The starting design is a 92-residue, three-helix minibinder against a T9SS C-terminal target domain-containing protein from a Bacteroidota bacterium.

Target sequence: MWRVVVLGFLLGLQAQTLGPEVRTALHYDPMRHTLVWTTPEPLTAGDKIEIVDLIGRRVAVFQPLPAEEGSFSLPALAEGLYYARWTTENGRIRAVRRFTVTR

Starting binder sequence: SRRTRRRLERIFVRLIFKAARVLKKTKRKVAKQAKLSPEAANDAYFSLNSFQGDLRGLVIEIATALDKGASDEKIMRLLQQLDHFLRKAALA

All structures and outcomes here are computed, with no experimental affinity measurements behind them.

The binder's first two helices close around the target's N-terminal helix. Binder residues Phe12, Val13, Ile16, Leu55, Val59 and Leu66 help cover a hydrophobic strip made of the target's Trp2, Val5, Val6, Phe9 and Leu10. Farther along the interface, binder Tyr45 and Phe46 make more scattered contacts, and binder Asp43 pairs with target Arg97. Each round applies substitutions to the parent sequence, the best binder up to that point.

## Round 1: positions 46, 66 and 67

The binder takes Phe46 to Trp, Leu66 to Phe and Asp67 to Glu. Phe46 rests on target His27 and Val36. Leu66 and Asp67 flank target Trp2, with Asp67 also salt-bridged to target Arg3.

Where these substitutions are made, predicted affinity is preserved, and the parent stays. Trp46 keeps target His27 and trades Val36 for Thr38 and Glu69, while Phe66 and Glu67 repeat their predecessors' contacts. Larger side chains of similar chemistry seem to fit without adding much.

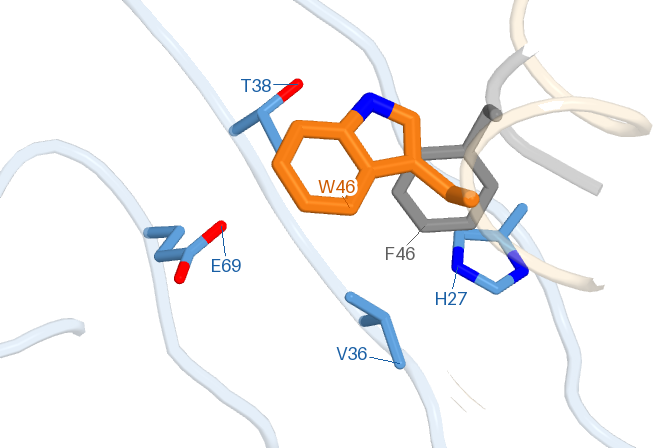
Phe46 to Trp beside target His27, Val36, Thr38 and Glu69, with the old side chain gray, the new one orange and target residues blue. Throughout, dashed lines are the polar contacts of just the one model drawn; the discussion ignores those that don't recur across predictions.

## Round 2: positions 16, 23 and 48

The substitutions are Ile16 to Ala, Leu23 to Tyr and Leu48 to Lys. Ile16 lies across target Val5, Val6 and Phe9, Leu23 grazes target Leu13, and Leu48 has no lasting partner.

The predicted change in binding is a decrease, and the variant is dropped. It yields no reliable bound structure. Shrinking Ile16 plausibly leaves a gap over the hydrophobic strip, though the other substitutions may contribute.

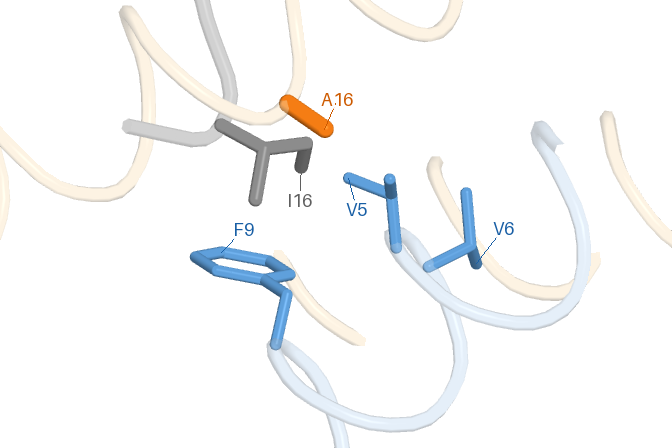
Ile16 to Ala, with target Val5, Val6 and Phe9.

## Round 3: positions 45, 67 and 85

This round makes Tyr45 to Gln, Asp67 to Glu and Phe85 to Val. Tyr45 touches target Leu18 and Pro20, Asp67 meets target Trp2 and Arg3, and Phe85 sits against target Met31.

Predicted affinity afterward is essentially unchanged, so the parent remains. The binder shifts, Gln45 keeps only target Pro20, and Val85 loses contact. Glu67 retains the salt bridge, and binder Val59 gains target Val6. The two aromatic rings appear dispensable in this arrangement.

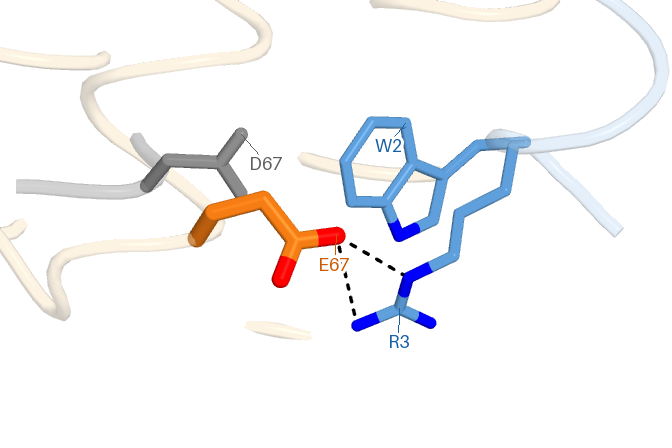
Asp67 to Glu, with target Trp2 and Arg3.

## Round 4: positions 23, 46 and 48

Here the binder takes Leu23 to Ile, Phe46 to Met and Leu48 to Phe. Leu23 only brushes target Leu13, Phe46 contacts target His27 and Val36, and Leu48 makes no regular contact.

With these introduced, the modelled complex is about as tight as before, and the parent is kept. In a shifted pose, Ile23 reaches target Phe9, Met46 spreads over target Ala25, Leu26, His27 and Val36, and Phe48 skims target Gln16. Binder Gln52 gains a hydrogen bond to target Thr17. The added contacts bring no evident benefit.

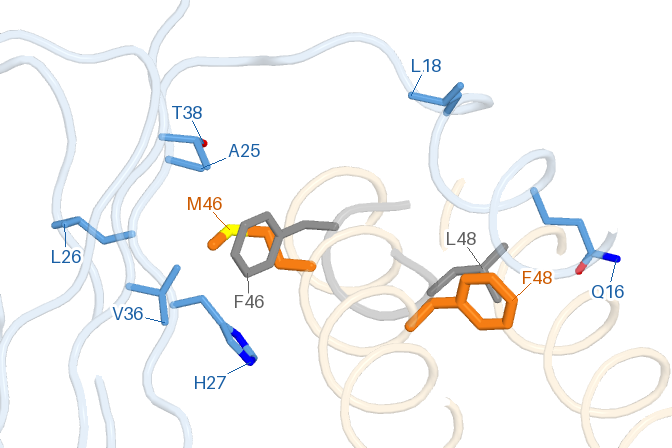
Phe46 to Met and Leu48 to Phe, with target residues including Gln16, Ala25, Leu26, His27 and Val36.

## Round 5: positions 4, 20 and 56

The substitutions are Thr4 to Glu, Ala20 to Gly and Arg56 to Leu. Thr4 has no stable contact, Ala20 lightly touches target Phe9, and Arg56 leans on target Leu13.

Introduced into the parent sequence, they weaken predicted binding and are discarded. No dependable pose emerges. Glycine may destabilize the first helix where it faces the target, or leucine may be a poor stand-in for arginine's long chain, but these effects cannot be separated.

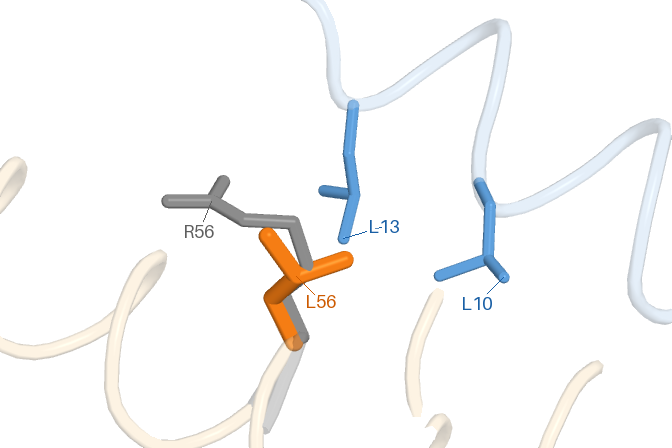
Arg56 to Leu, laid onto the parent's pose, with target Leu10 and Leu13.

## Round 6: positions 20, 38 and 54

The binder takes Ala20 to Tyr, Pro38 to Trp and Asp54 to Arg. Ala20 and Pro38 graze target Phe9 and Arg23, respectively. Asp54 pairs with target Arg32 but also lies near the like-charged target Asp29.

The variant is predicted to perform on par with the parent, which stays. The pose moves and Tyr20 settles against target Phe9, while Trp38 and Arg54 find no consistent partners. Losing an attraction and a repulsion together at position 54 may roughly balance out.

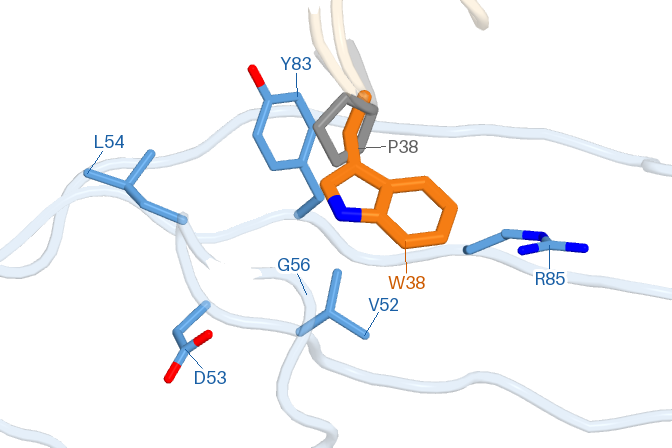
Pro38 to Trp, with the parent laid onto the variant's pose, and target Val52, Asp53, Leu54, Gly56, Tyr83 and Arg85.

## Round 7: positions 12, 52 and 60

This round makes Phe12 to Tyr, Gln52 to Val and Ile60 to Trp. Phe12 covers target Trp2 and Val6, Gln52 brushes target Leu13 and Ala15, and Ile60 meets target Leu10.

Computed affinity holds steady, and the parent is retained. Tyr12 and Trp60 keep the same partners, Val52 contacts target Leu13 and Thr17, and binder Leu55 also reaches target Leu13. The strip seems to accept different large side chains so long as it stays covered.

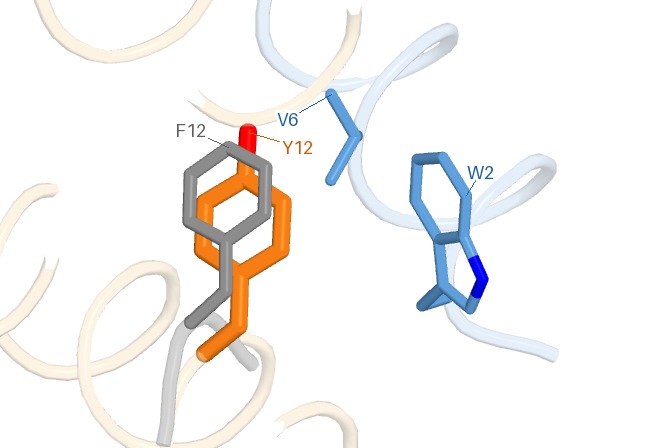
Phe12 to Tyr, with target Trp2 and Val6.

## Round 8: positions 42, 43 and 46

The substitutions are Asn42 to Asp, Asp43 to Glu and Phe46 to Leu. Asn42 skims target Arg23 and Ala25, Asp43 is salt-bridged to target Arg97, and Phe46 rests on target His27 and Val36.

No appreciable change in binding is predicted, so nothing carries forward. The binder repositions, Asp42 pairs with target Arg23, and Glu43 and Leu46 disengage. The new salt bridge may offset the losses, or this region may contribute little in the parent's pose.

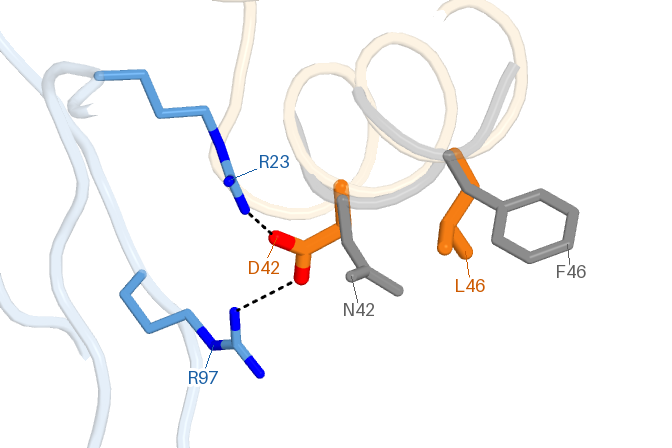
Phe46 to Leu and Asn42 to Asp, with the parent laid onto the variant's pose, and target Arg23 and Arg97.

## Round 9: positions 9, 66 and 67

The binder takes Glu9 to Ala, Leu66 to Ala and Asp67 to Pro. All three original residues touch target Trp2. Glu9 also hydrogen-bonds to it, and Asp67 pairs with target Arg3.

Predicted affinity is reduced, and the parent stands. The variant has no trustworthy bound arrangement. Two alanines probably strip away much of the tryptophan's enclosure, while proline removes the acid and may distort the second helix.

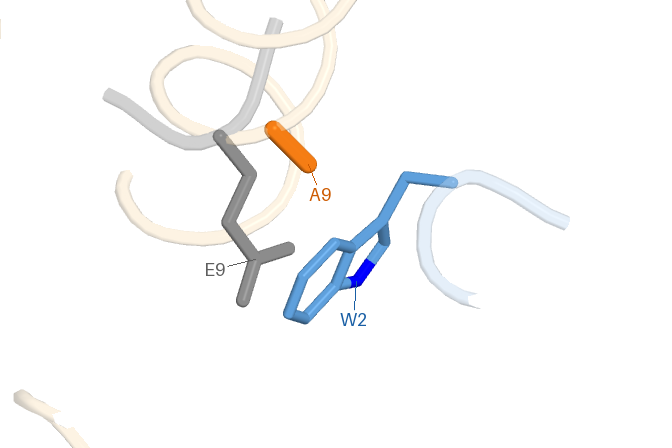
Glu9 to Ala, with target Trp2.

## Round 10: positions 43, 52 and 85

This round makes Asp43 to Asn, Gln52 to Met and Phe85 to Tyr. Asp43 pairs with target Arg97, Gln52 grazes target Leu13 and Ala15, and Phe85 contacts target Met31.

With these introduced, the modelled complex is much tighter, and the variant becomes the parent sequence. The binder moves onto a different surface of the target's strands. Asn43 touches target Gly56 and hydrogen-bonds to target Arg85, Met52 lies against target Leu13 and Gln16, and Tyr85 both packs against and hydrogen-bonds to target Arg98.

Binder Phe17, Thr26 and Lys29 gain target Val5, Leu54 and Ile55, respectively, while binder Ile16 loses target Val6 and binder Leu55 loses target Phe9. The gain probably comes from the new placement as a whole, and no single substitution can be credited.

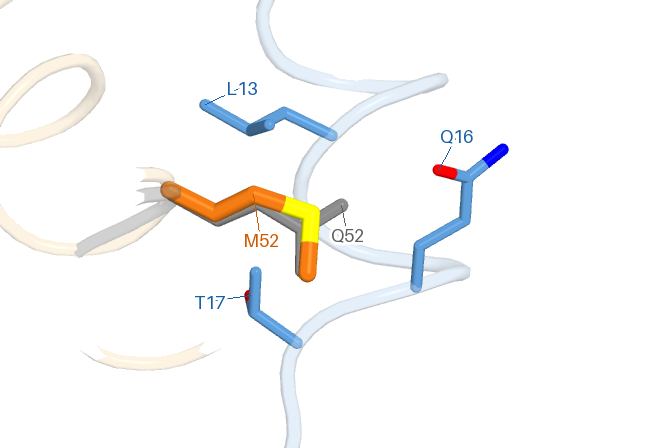
Gln52 to Met, with the previous parent laid onto the variant's pose, and target Leu13, Gln16 and Thr17.

## Round 11: positions 43, 51 and 88

The substitutions are Asn43 to Ser, Phe51 to Tyr and Lys88 to Leu. Asn43 meets target Gly56 and Arg85. Phe51 sits on target Leu54 and Leu81, with a backbone hydrogen bond to target Tyr83. Lys88 pairs with target Glu79 and lies along target Gly80, Thr100 and Thr102.

In the parent sequence, they leave predicted binding essentially unchanged and are not kept. Ser43 and Tyr51 preserve the old contacts, with Tyr51 also packing against target Tyr83. Leu88 gives up the salt bridge but reaches target Leu81, and binder His84 loses a hydrogen bond to target Thr100. Keeping position 43 polar and position 51 aromatic seems to preserve the fit.

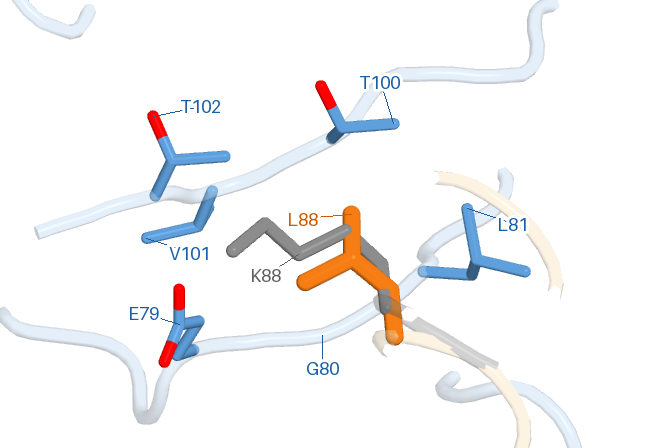
Lys88 to Leu, with target Glu79, Gly80, Leu81, Thr100, Val101 and Thr102.

## Round 12: positions 30, 33 and 51

The binder takes Val30 to Ile, Gln33 to Glu and Phe51 to Arg. Val30 contacts target Ile55, Gln33 brushes target Ile55 and Arg57, and Phe51 covers target Leu54 and Leu81.

The variant is predicted to perform far worse than the parent and is dropped. The pose shifts, Ile30 and Glu33 lose contact, and Arg51 only grazes target Met31. Binder Thr26 and Lys29 leave target Leu54 and Ile55, and binder Glu39 loses its salt bridge to target Arg58. A charge facing the two leucines is the likeliest cause, though it is not tested alone.

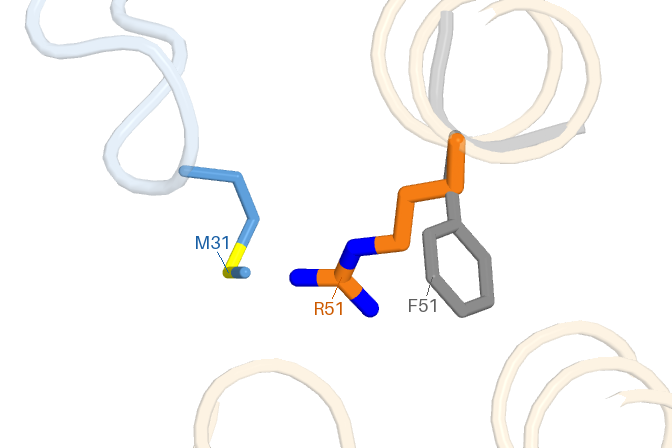
Phe51 to Arg, with the parent laid onto the variant's pose, and target Met31.

## Round 13: positions 44, 51 and 52

This round makes Ala44 to Ile, Phe51 to Ser and Met52 to Gln. Ala44 lightly touches target Ile55 and Gly56, Phe51 engages target Leu54, Leu81 and Tyr83, and Met52 meets target Leu13 and Gln16.

Predicted affinity falls sharply, and the parent stays. No credible pose is found. Serine is probably too small and polar to cover the leucines, and Ile44 may crowd the target's loop.

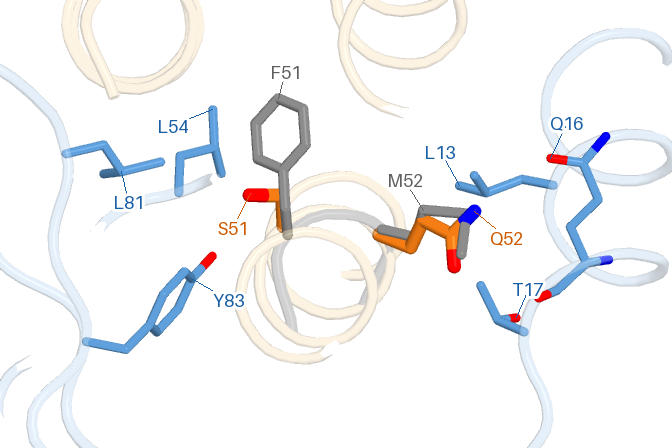
Met52 to Gln and Phe51 to Ser, laid onto the parent's pose, with target Leu13, Gln16, Thr17, Leu54, Leu81 and Tyr83.

## Round 14: positions 20, 51 and 85

The substitutions are Ala20 to Tyr, Phe51 to Asp and Tyr85 to His. Ala20 skims target Phe9, Phe51 rests on target Leu54 and Leu81, and Tyr85 engages target Arg98.

The computed change in binding is a large decrease, so the variant is discarded. Its placement cannot be modelled reliably. Burying aspartate against leucines should be costly. Arg, Ser and Asp at position 51 all accompany large predicted losses while Tyr does not, which suggests a need for a large hydrophobic side chain.

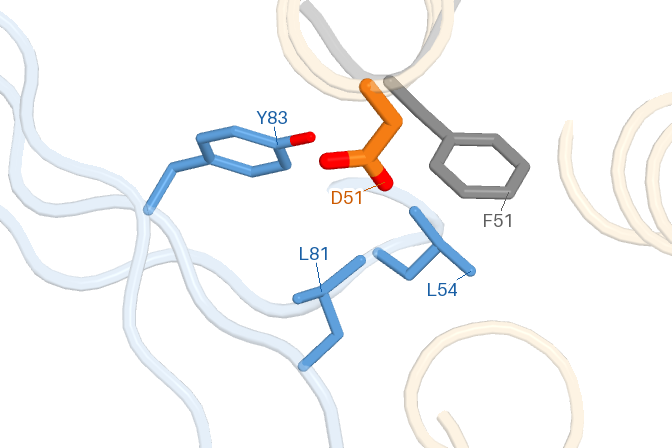
Phe51 to Asp, laid onto the parent's pose, with target Leu54, Leu81 and Tyr83.

## Round 15: positions 44, 46 and 63

The binder takes Ala44 to Thr, Phe46 to Arg and Ala63 to Met. Ala44 grazes target Ile55 and Gly56, Phe46 now lies on target Val52, Arg85 and Val96, and Ala63 touches target Trp2.

Predicted affinity is greatly reduced, and the parent remains. The binder shifts, Thr44 loses contact, and Arg46 meets target Thr38 and pairs with target Glu69. Met63 reaches target Trp2, Val6, Leu7 and Leu10, but binder Val13 and Phe17 lose target Val5, and binder Thr26 loses target Leu54. Arginine likely suits the valines and neighboring positive charge poorly, though added bulk at 44 or 63 could also displace the binder.

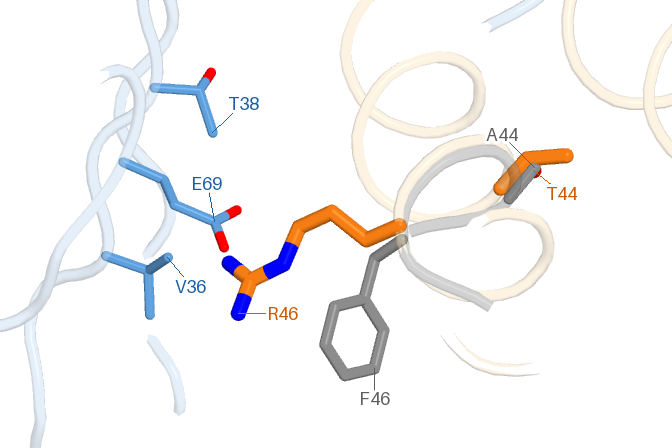
Phe46 to Arg and Ala44 to Thr, with the parent laid onto the variant's pose, and target Val36, Thr38 and Glu69.

## Round 16: positions 52, 85 and 88

This round makes Met52 to Gln, Tyr85 to Phe and Lys88 to Ile. Met52 contacts target Leu13 and Gln16, Tyr85 hydrogen-bonds to target Arg98, and Lys88 pairs with target Glu79 beside target Gly80, Thr100 and Thr102.

With these introduced, the modelled complex is tighter, and all three are kept. Gln52 touches target Leu13 and Gln14 and hydrogen-bonds to the latter's backbone. Phe85 rests on target Leu81 and Arg98, and Ile88 on target Gly80, Leu81 and Thr100. Binder Ile16 regains target Val6, although binder His84 loses its bond to target Thr100 and binder Glu39 nears the like-charged target Glu50.

Better coverage of target Leu81 may help. However, Leu88 also reaches it in round 11 without a predicted gain, so hydrophobicity at 88 is not the whole explanation.

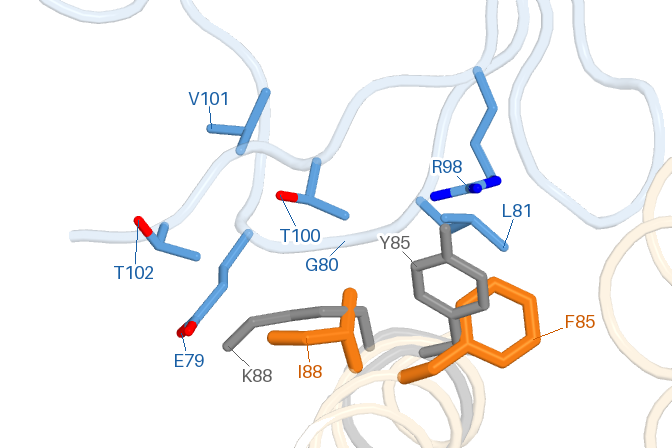
Lys88 to Ile and Tyr85 to Phe, with target residues including Glu79, Gly80, Leu81, Arg98 and Thr100.

## The final design and what the target favors

The round 16 variant is the best overall, with a well-defined modelled interface and predicted binding far better than the start.

Final binder sequence: SRRTRRRLERIFVRLIFKAARVLKKTKRKVAKQAKLSPEAANNAYFSLNSFQGDLRGLVIEIATALDKGASDEKIMRLLQQLDHFLRIAALA

Positions 52 and 85 are back to their original residues, leaving only Asp43 to Asn and Lys88 to Ile. Met52 and Tyr85 are therefore unnecessary for the new placement, which points to Asn43 as a likely contributor.

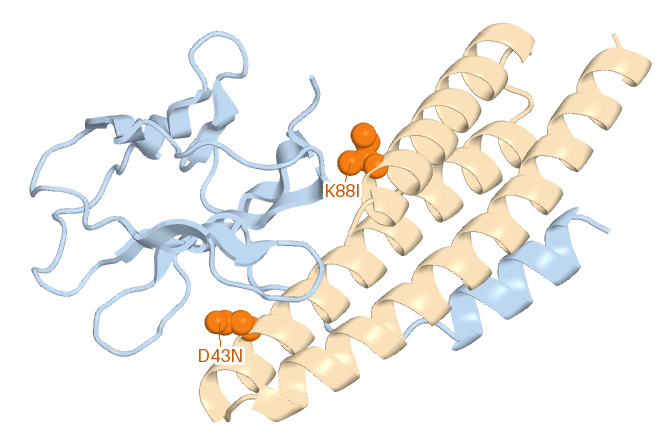
The final complex, with the target pale blue, the binder pale orange and side chains that differ from the start as orange spheres.

The predictions favor a binder that covers two hydrophobic surfaces at once. On the target's N-terminal helix, binder positions 12, 13, 16, 55, 59, 60 and 66 call for substantial nonpolar side chains, with Glu9 and an acid at 67 finishing the enclosure of target Trp2 and Arg3. On the strands, they favor Phe or Tyr at binder position 51 against target Leu54 and Leu81, Phe46 against target Val52 and Val96, and Phe85 with Ile88 around target Leu81.

Polar contacts border this packing: neutral Asn or Ser at binder position 43 meets target Arg85, binder Gln52 meets the backbone of target Gln14, and binder Asp54 pairs with target Arg98. Although each comes from combined substitutions, the predictions argue against charged or small polar residues at binder position 51, arginine at 46, larger residues at 44, trimming the side chains over the target's helix, and glycine or proline in the binder's contacting helices.